# Shaping a minibinder for disease resistance RPP8-like protein 2

The target is disease resistance RPP8-like protein 2 from fabids, possibly a single domain of it. Its binding site spans several strands, their neighboring loops and part of a helix.

Target sequence: MPELEKLSKLKSLYFFSGSYTGKTMVCSMGGFAQLEVLKFWMLHELEEWIVEEQAMRRLKKLEIRSCKNLKVSTGLKHLKTIRELKVKDMPVEFTKAINEIIPF

Starting 92-residue minibinder: NPPSVGRYILAAFDDEDVDLSPLEVEAPITSPEGVDAEIDAIRREAAAATDPEDREELLDLVEGLEDFRRLAFERLGARAVAFIPDLVLRNQ

In silico complex, binder last:
């Protein structure tokens, strides 16, 4: 993560099944400064997603799909620039949390 | 050699002159043609799959690659898919 977060020219980032192995993902303060599109697909081990202040400050599109264990999210309120949100096949706890924080 | 199914990290950049060395990528795919070749290989694997769950996962991966290809090359003018080993992103 730290190496990806520093790539100032990174615009779109997709994680597919097996590409992230761990229970917690942290998007660090000021990380992914130019990122506009983020997608999580089938990250089966991921349980918690933490978004720090100023992380992904230009993020416009977020899609999270089939991350069956991802129930806990922290700091989603920091994602104020999102224009398109797609959530599919996710635990109800996550879906409720993100829809309450990121209204369209 | 095809990469392992399910180990794709797809990254698109607004510039073709991107230094990927910090990511330690072993076999990056950096062209639209490379993405198309991966899509074709995965479609062939899905067609040969006998387990419906395996086939569905492979077809979901194809959908993701096709969506990424459209976004990266149609909208951003960006090159390239990077196949990035999970060592970089592992929360160990």
């Amino acid at each position: 993560m730290p190496e990806l977060e520093k790539l100032s020219k990174l615009k779109s980032l997709y994680f597919f099944s097996g590409s992230y192995t761990g229970k917690t993902m942290v998007c660090s303060m000021g990380g992914f400064a130019q990122l506009e599109v983020l997608k999580f697909w089938m990250l089966h081990e991921l349980e918690e997603w933490i978004v720090e202040e100023q992380a992904m400050r230009r993020l416009k599109k977020l899609e999270i799909r089939s991350c069956k264990n991802l129930k806990v999210s922290t700091g989603l309120k920091h994602l104020k620039t999102i224009r398109e949100l797609k959530v599919k096949d996710m635990p109800v706890e996550f879906t409720k949390a993100i829809n309450e924080i990121i209204p369209f | 050699n095809p990469p392992s199914v399910g180990r794709y990290i797809l990254a698109a950049f607004d510039d073709e002159d991107v230094d990927l060395s910090p990511l330690e990528v072993e076999a990056p795919i950096t062209s639209p043609e490379g993405v198309d070749a991966e899509i074709d290989a995965i479609r062939r694997e899905a067609a040969a799959a006998t387990d419906p769950e395996d086939r569905e996962e492979l077809l979901d991966l194809v959908e993701g690659l096709e969506d990424f290809r459209r976004l990266a090359f149609e909208r951003l003018g960006a090159r390239a898919v990077a196949f990035i080993p999970d060592l970089v992103l592992r929360n160990q």

All structures and mutation outcomes here are computed, not measured. Each step mutates the working design, the best so far, and is compared with it. Residues belong to the binder unless identified as the target's.

## The pairing strand and nearby loops

Problem: Ala11, in the binder's strand, grazes target Leu10, Ser12 and Leu13, while loop residue Leu89 rests against target Leu4, Phe15 and Tyr20. Does A11K/L89R affect binding?

Solution: It seems to: predicted binding weakens, and the binder cannot be placed reliably. A charge in Leu89's hydrophobic site may be responsible, though either mutation could contribute.

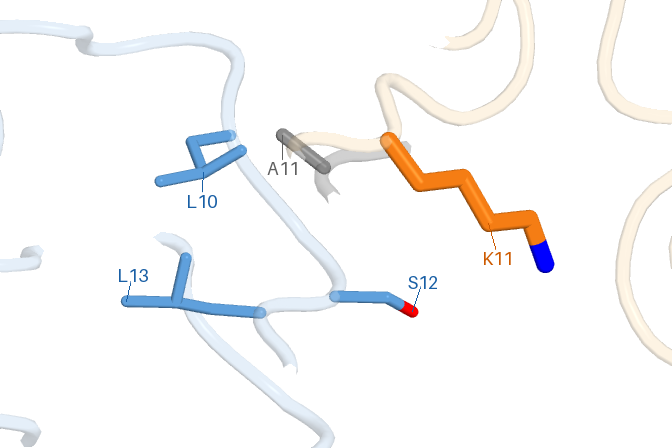
A11K beside target Leu10, Ser12 and Leu13, with the old side chain gray, the new one orange and target residues blue. Throughout, dashed lines are the polar contacts of just the one model drawn; some don't hold up in repeat predictions, and the text doesn't count them.

Problem: Strand residue Ile9 meets target Phe15 and Ser19, and Leu71, in the second helix, meets target Tyr14 and Val37. How is binding affected by I9V/L71V?

Solution: In the prediction, it isn't, really. Both valines only skim the target, but new hydrogen bonds from Gly6 and Asn91 may compensate. Neither mutation is kept.

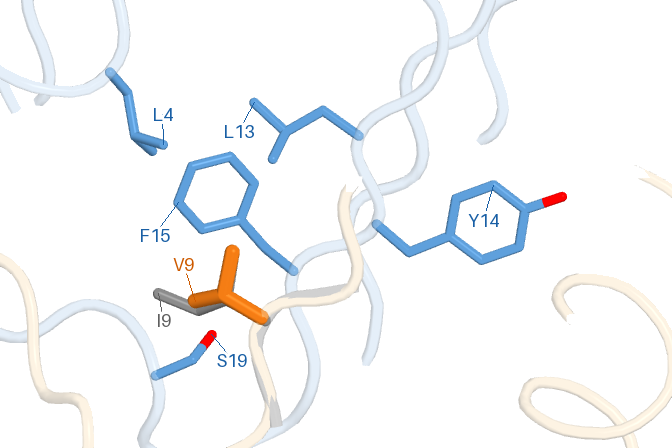
I9V near target Leu13, Phe15 and Ser19.

Problem: Loop residue Gly6 brushes target Ser17. Should we expect G6P to boost binding?

Solution: No, expect no change. Proline makes the same faint contact, suggesting that this loop tolerates a rigid residue. The working design retains glycine.

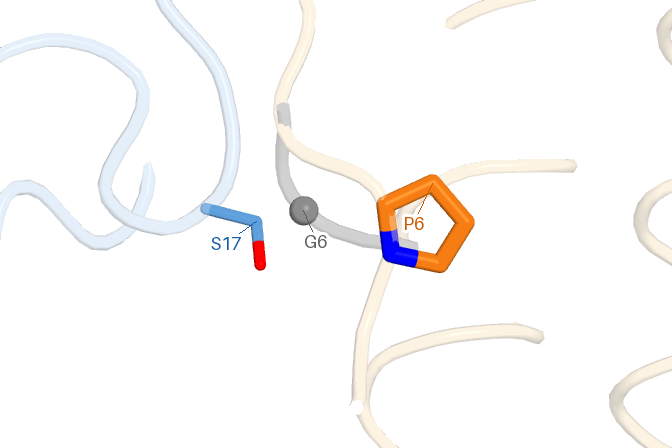
G6P beside target Ser17.

Problem: In the loop after the strand, Asp14 has a backbone hydrogen bond to target Lys9 and leans on target Lys11. Leu23 covers target Glu3, Leu4 and Leu7. With D14E/L23K, does the binder hold on differently?

Solution: Yes, it is predicted to lose hold, with no dependable pose. Glutamate preserves the charge at position 14, so replacing hydrophobic Leu23 is the likelier cause.

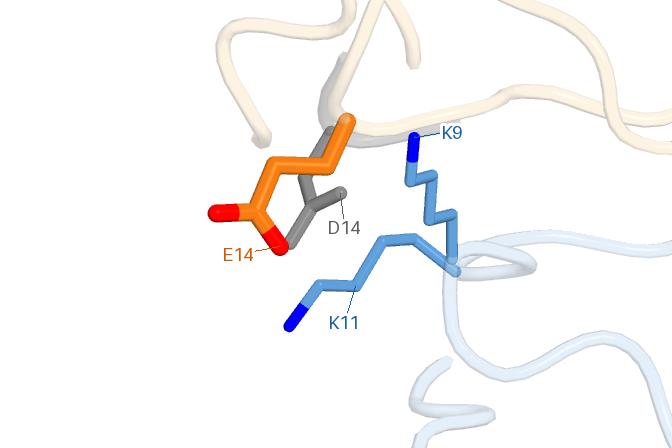
D14E beside target Lys9 and Lys11.

## Around the target's aromatic residues

Problem: Helix residue Phe68 lies against target Tyr14, and Leu89 against target Leu4, Phe15 and Tyr20. Does F68V/L89F affect binding?

Solution: It seems to: modelled binding weakens, and no convincing pose emerges. Valine may be too short to reach, or phenylalanine too bulky to fit.

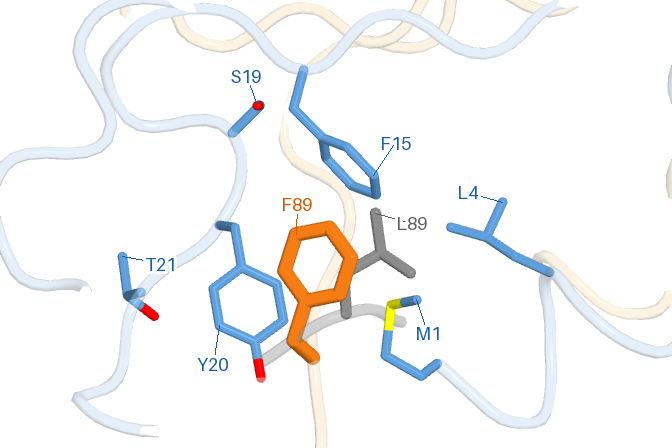
L89F among target Met1, Leu4, Phe15 and Tyr20.

Problem: Leu10 pairs its backbone with target Tyr14 and touches both that residue and target Phe16. Asp14 meets target Lys9 and Lys11. How is binding affected by L10V/D14L?

Solution: Hardly at all, by prediction, so neither is kept. Val10 loses its packing against target Tyr14, but both positions retain their backbone hydrogen bonds, which may matter more here.

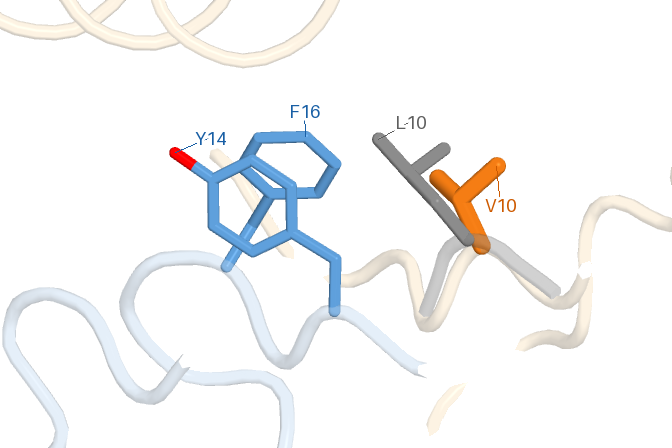
L10V beside target Tyr14 and Phe16.

Problem: Strand residue Tyr8 lies against target Phe16 and pairs with its backbone, while helix residue Leu65 just reaches it. Should we expect Y8Q/L65N to boost binding?

Solution: No, expect a steep decline. The binder's placement becomes uncertain, plausibly because two polar amides make poor partners for an aromatic ring.

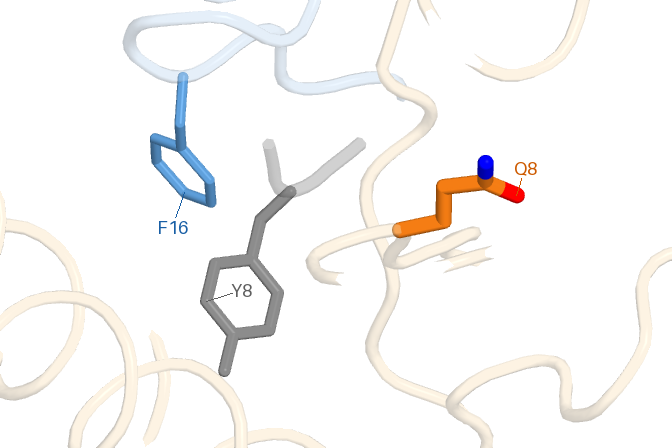
Y8Q beside target Phe16.

Problem: Leu10 spans target Tyr14 and Phe16. Helix residue Asp60 touches target Met42 and forms a salt bridge with target Arg65. If we swap in L10A/D60L, does the binder hold on differently?

Solution: Yes, it is predicted to hold on better, and this becomes the working design. Ala10 keeps its backbone bond, Leu60 still touches target Met42 without the salt bridge, and Leu65 settles against target Phe16. Alanine may let the helix approach, or leucine may suit the methionine better; this step cannot separate them.

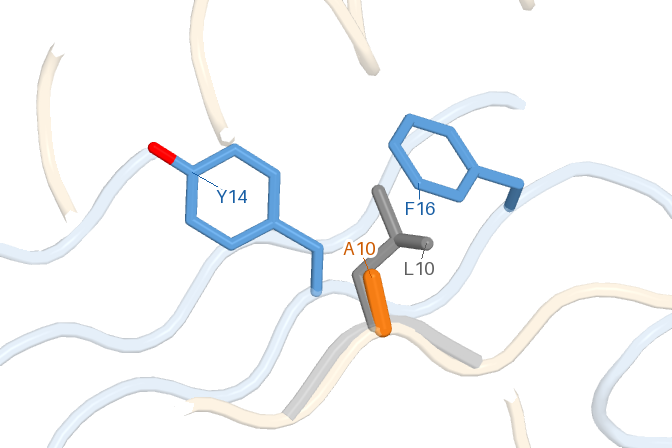
L10A beside target Tyr14 and Phe16.

Problem: Ala10 now offers only its backbone bond to target Tyr14, and Leu65 contacts target Phe16. Does A10L/L65R affect binding?

Solution: It seems to: computed binding weakens. Leu10 regains both aromatic contacts, but Arg65 scarcely reaches target Phe16, and Tyr8 stops packing there. Restored bulk, the new charge or both could be responsible.

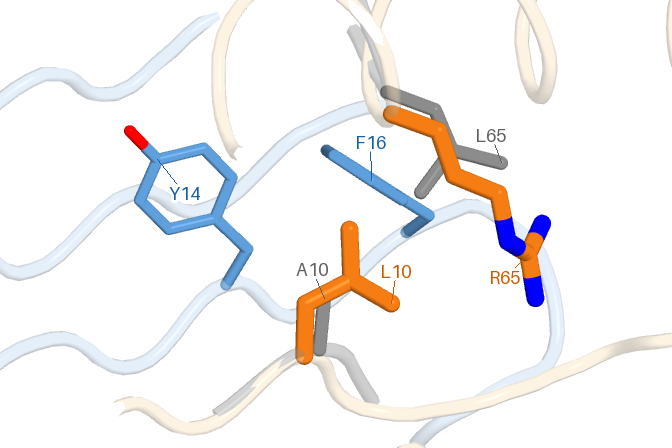
A10L/L65R around target Tyr14 and Phe16.

Problem: Strand residue Ala12 pairs its backbone with target Lys11 and Ser12 and rests on the serine. How is binding affected by A12I?

Solution: Positively, in the prediction, and the mutation is kept. Ile12 has the same partners, while Ala10 gains packing against target Tyr14. Isoleucine's β-branched side chain favors strands and may steady the pairing.

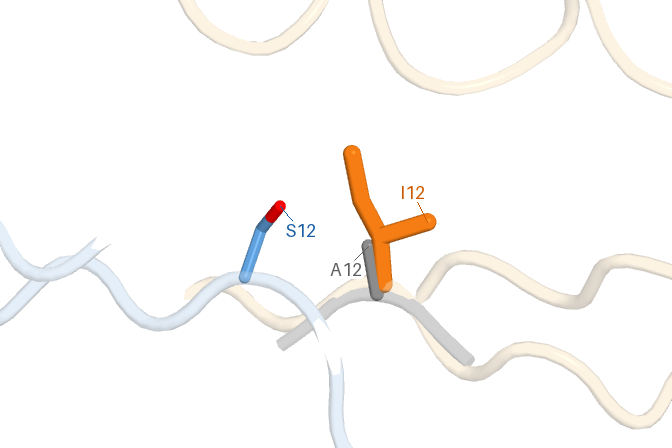
A12I beside target Ser12.

Problem: Leu65 sits against target Phe16. Should we expect L65I to boost binding?

Solution: Yes, a boost is predicted, and Ile65 joins the working design. It keeps that contact, Tyr8 returns to the same ring, and Asp15 forms a salt bridge with target Lys9. The different branching may fit this hydrophobic cluster better.

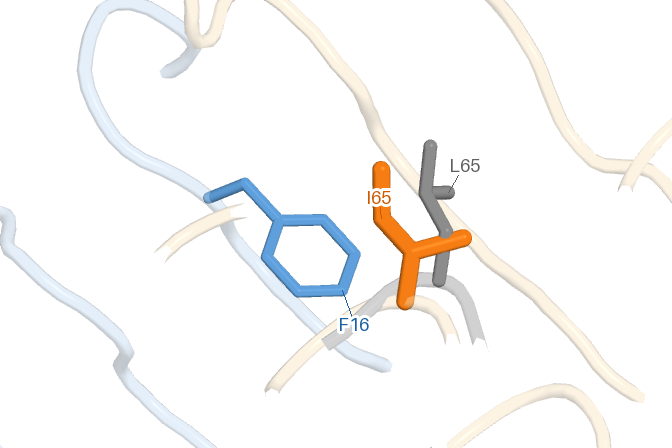
L65I beside target Phe16.

## The outer loops

Problem: Pro3 has no lasting target contact, while Gly6 now makes a backbone hydrogen bond with target Ser17. With P3S/G6P, does the binder hold on differently?

Solution: Yes, its modelled hold improves, and both mutations carry forward. Ser3 makes no steady contact, Pro6 loses the hydrogen bond, and Asp14 gains packing against target Lys9. These contacts do not readily explain the gain, and G6P alone was neutral in the starting design.

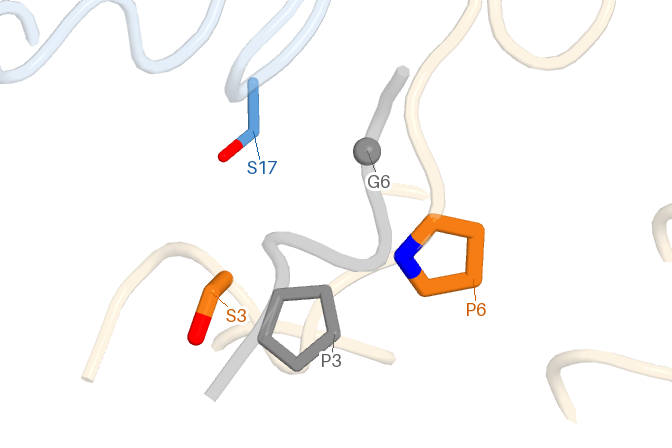
P3S/G6P, shown with target Ser17.

Problem: Strand residue Arg7 touches target Gly18. Near the binder's C terminus, Asn91 hydrogen-bonds to target Tyr20 and Val26 and lies against target Met25. Does R7K/N91V affect binding?

Solution: It seems to: predicted binding weakens. Lys7 keeps its contact, but Val91 merely rests on target Tyr20, and Arg90 loses its backbone bond to target Met1. The lost hydrogen bonds are the likeliest cause.

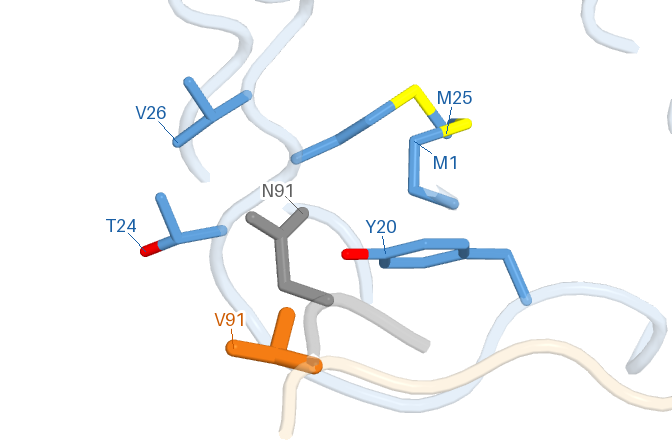
N91V near target Tyr20, Met25 and Val26.

Problem: Leu23 leans on Glu3 and Leu4 of the target's helix. How is binding affected by L23Q?

Solution: Very negatively, by prediction. Gln23 finds no steady partner, and neighboring Pro22 loses target Glu3. This single mutation suggests that Leu23 is a hydrophobic anchor for its loop.

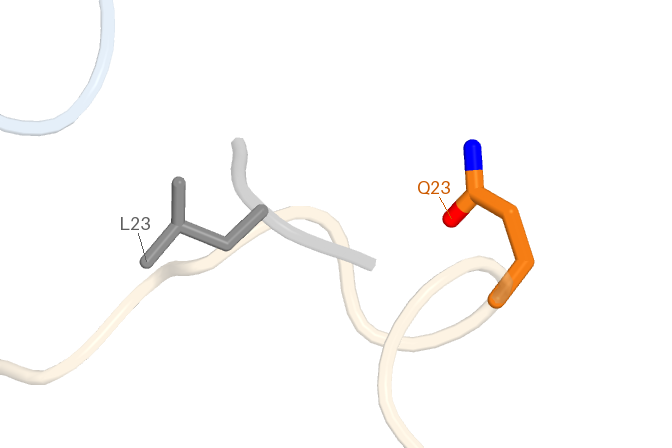
L23Q, with the old binder overlaid on the new pose and no target residue close enough to draw.

## The face of the second helix

Problem: Gly64 lightly touches target Tyr14, Phe16 and Trp41. Loop residue Arg90 pairs its backbone with target Met1 and rests on target Thr21. Should we expect G64L/R90I to boost binding?

Solution: No, expect a large decline. Leu64 reaches target Phe16 and Trp41, but Glu57, Leu60 and Glu63 each lose a contact, and Ile90 loses the backbone bond. Leucine may wedge the helix away, though the loosened loop could also matter.

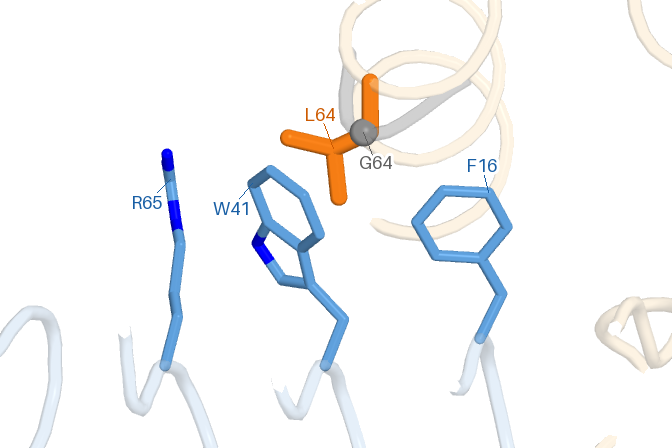
G64L among target Phe16, Trp41 and Arg65.

Problem: Leu71 lies against target Tyr14. If we swap in L71E, does the binder hold on differently?

Solution: Not really; predicted binding is as before, and leucine stays. Glu71 only grazes the tyrosine, as valine did, suggesting that this contact contributes little.

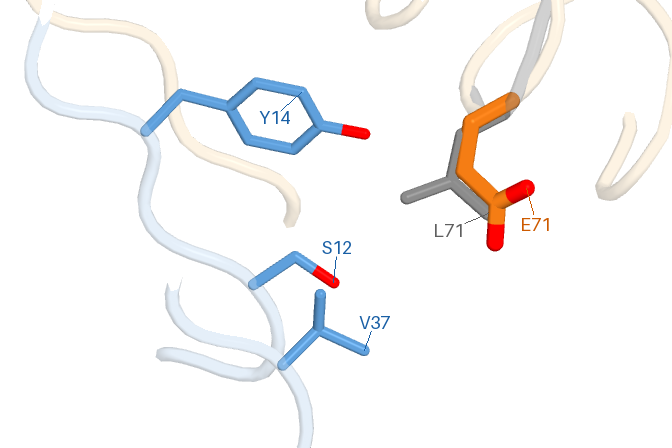
L71E near target Ser12, Tyr14 and Val37.

## The whole interface

The best design carries P3S/G6P/L10A/A12I/D60L/L65I. It has a confidently modelled interface and is predicted to bind far better than the start.

Final sequence: NPSSVPRYIAAIFDDEDVDLSPLEVEAPITSPEGVDAEIDAIRREAAAATDPEDREELLLLVEGIEDFRRLAFERLGARAVAFIPDLVLRNQ

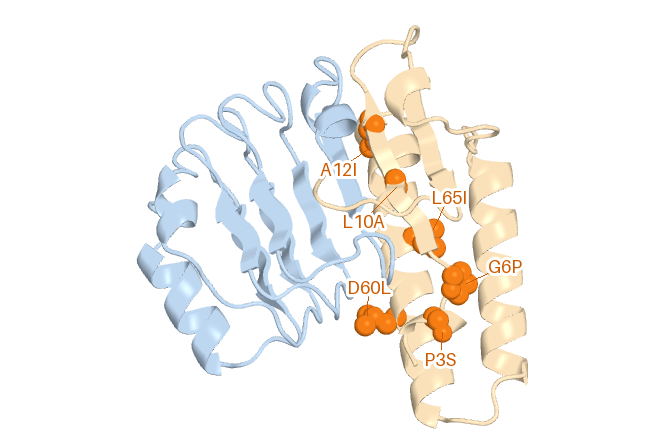
The final complex, with the target pale blue, the binder pale orange and side chains that differ from the start as orange spheres.

The predictions favor a binder strand whose backbone pairs with the target through positions 8, 10 and 12, carrying aromatic Tyr8, small Ala10 and β-branched Ile12. On the helix, they favor hydrophobic Ile65 against target Phe16, Phe68 against target Tyr14 and Leu60 against target Met42, with tiny Gly64 among them. In the loops, they favor aliphatic Leu23 and Leu89 near target Leu4, and hydrogen-bonding Asn91. Position 71 is more forgiving.

Single mutations support Ile12, Leu23 and Ile65; the other preferences are inferred from paired changes. The predictions argue against polar replacements at positions 8, 23, 65 and 89, added bulk at 64 or 89, and giving up the hydrogen bonds at 90 and 91.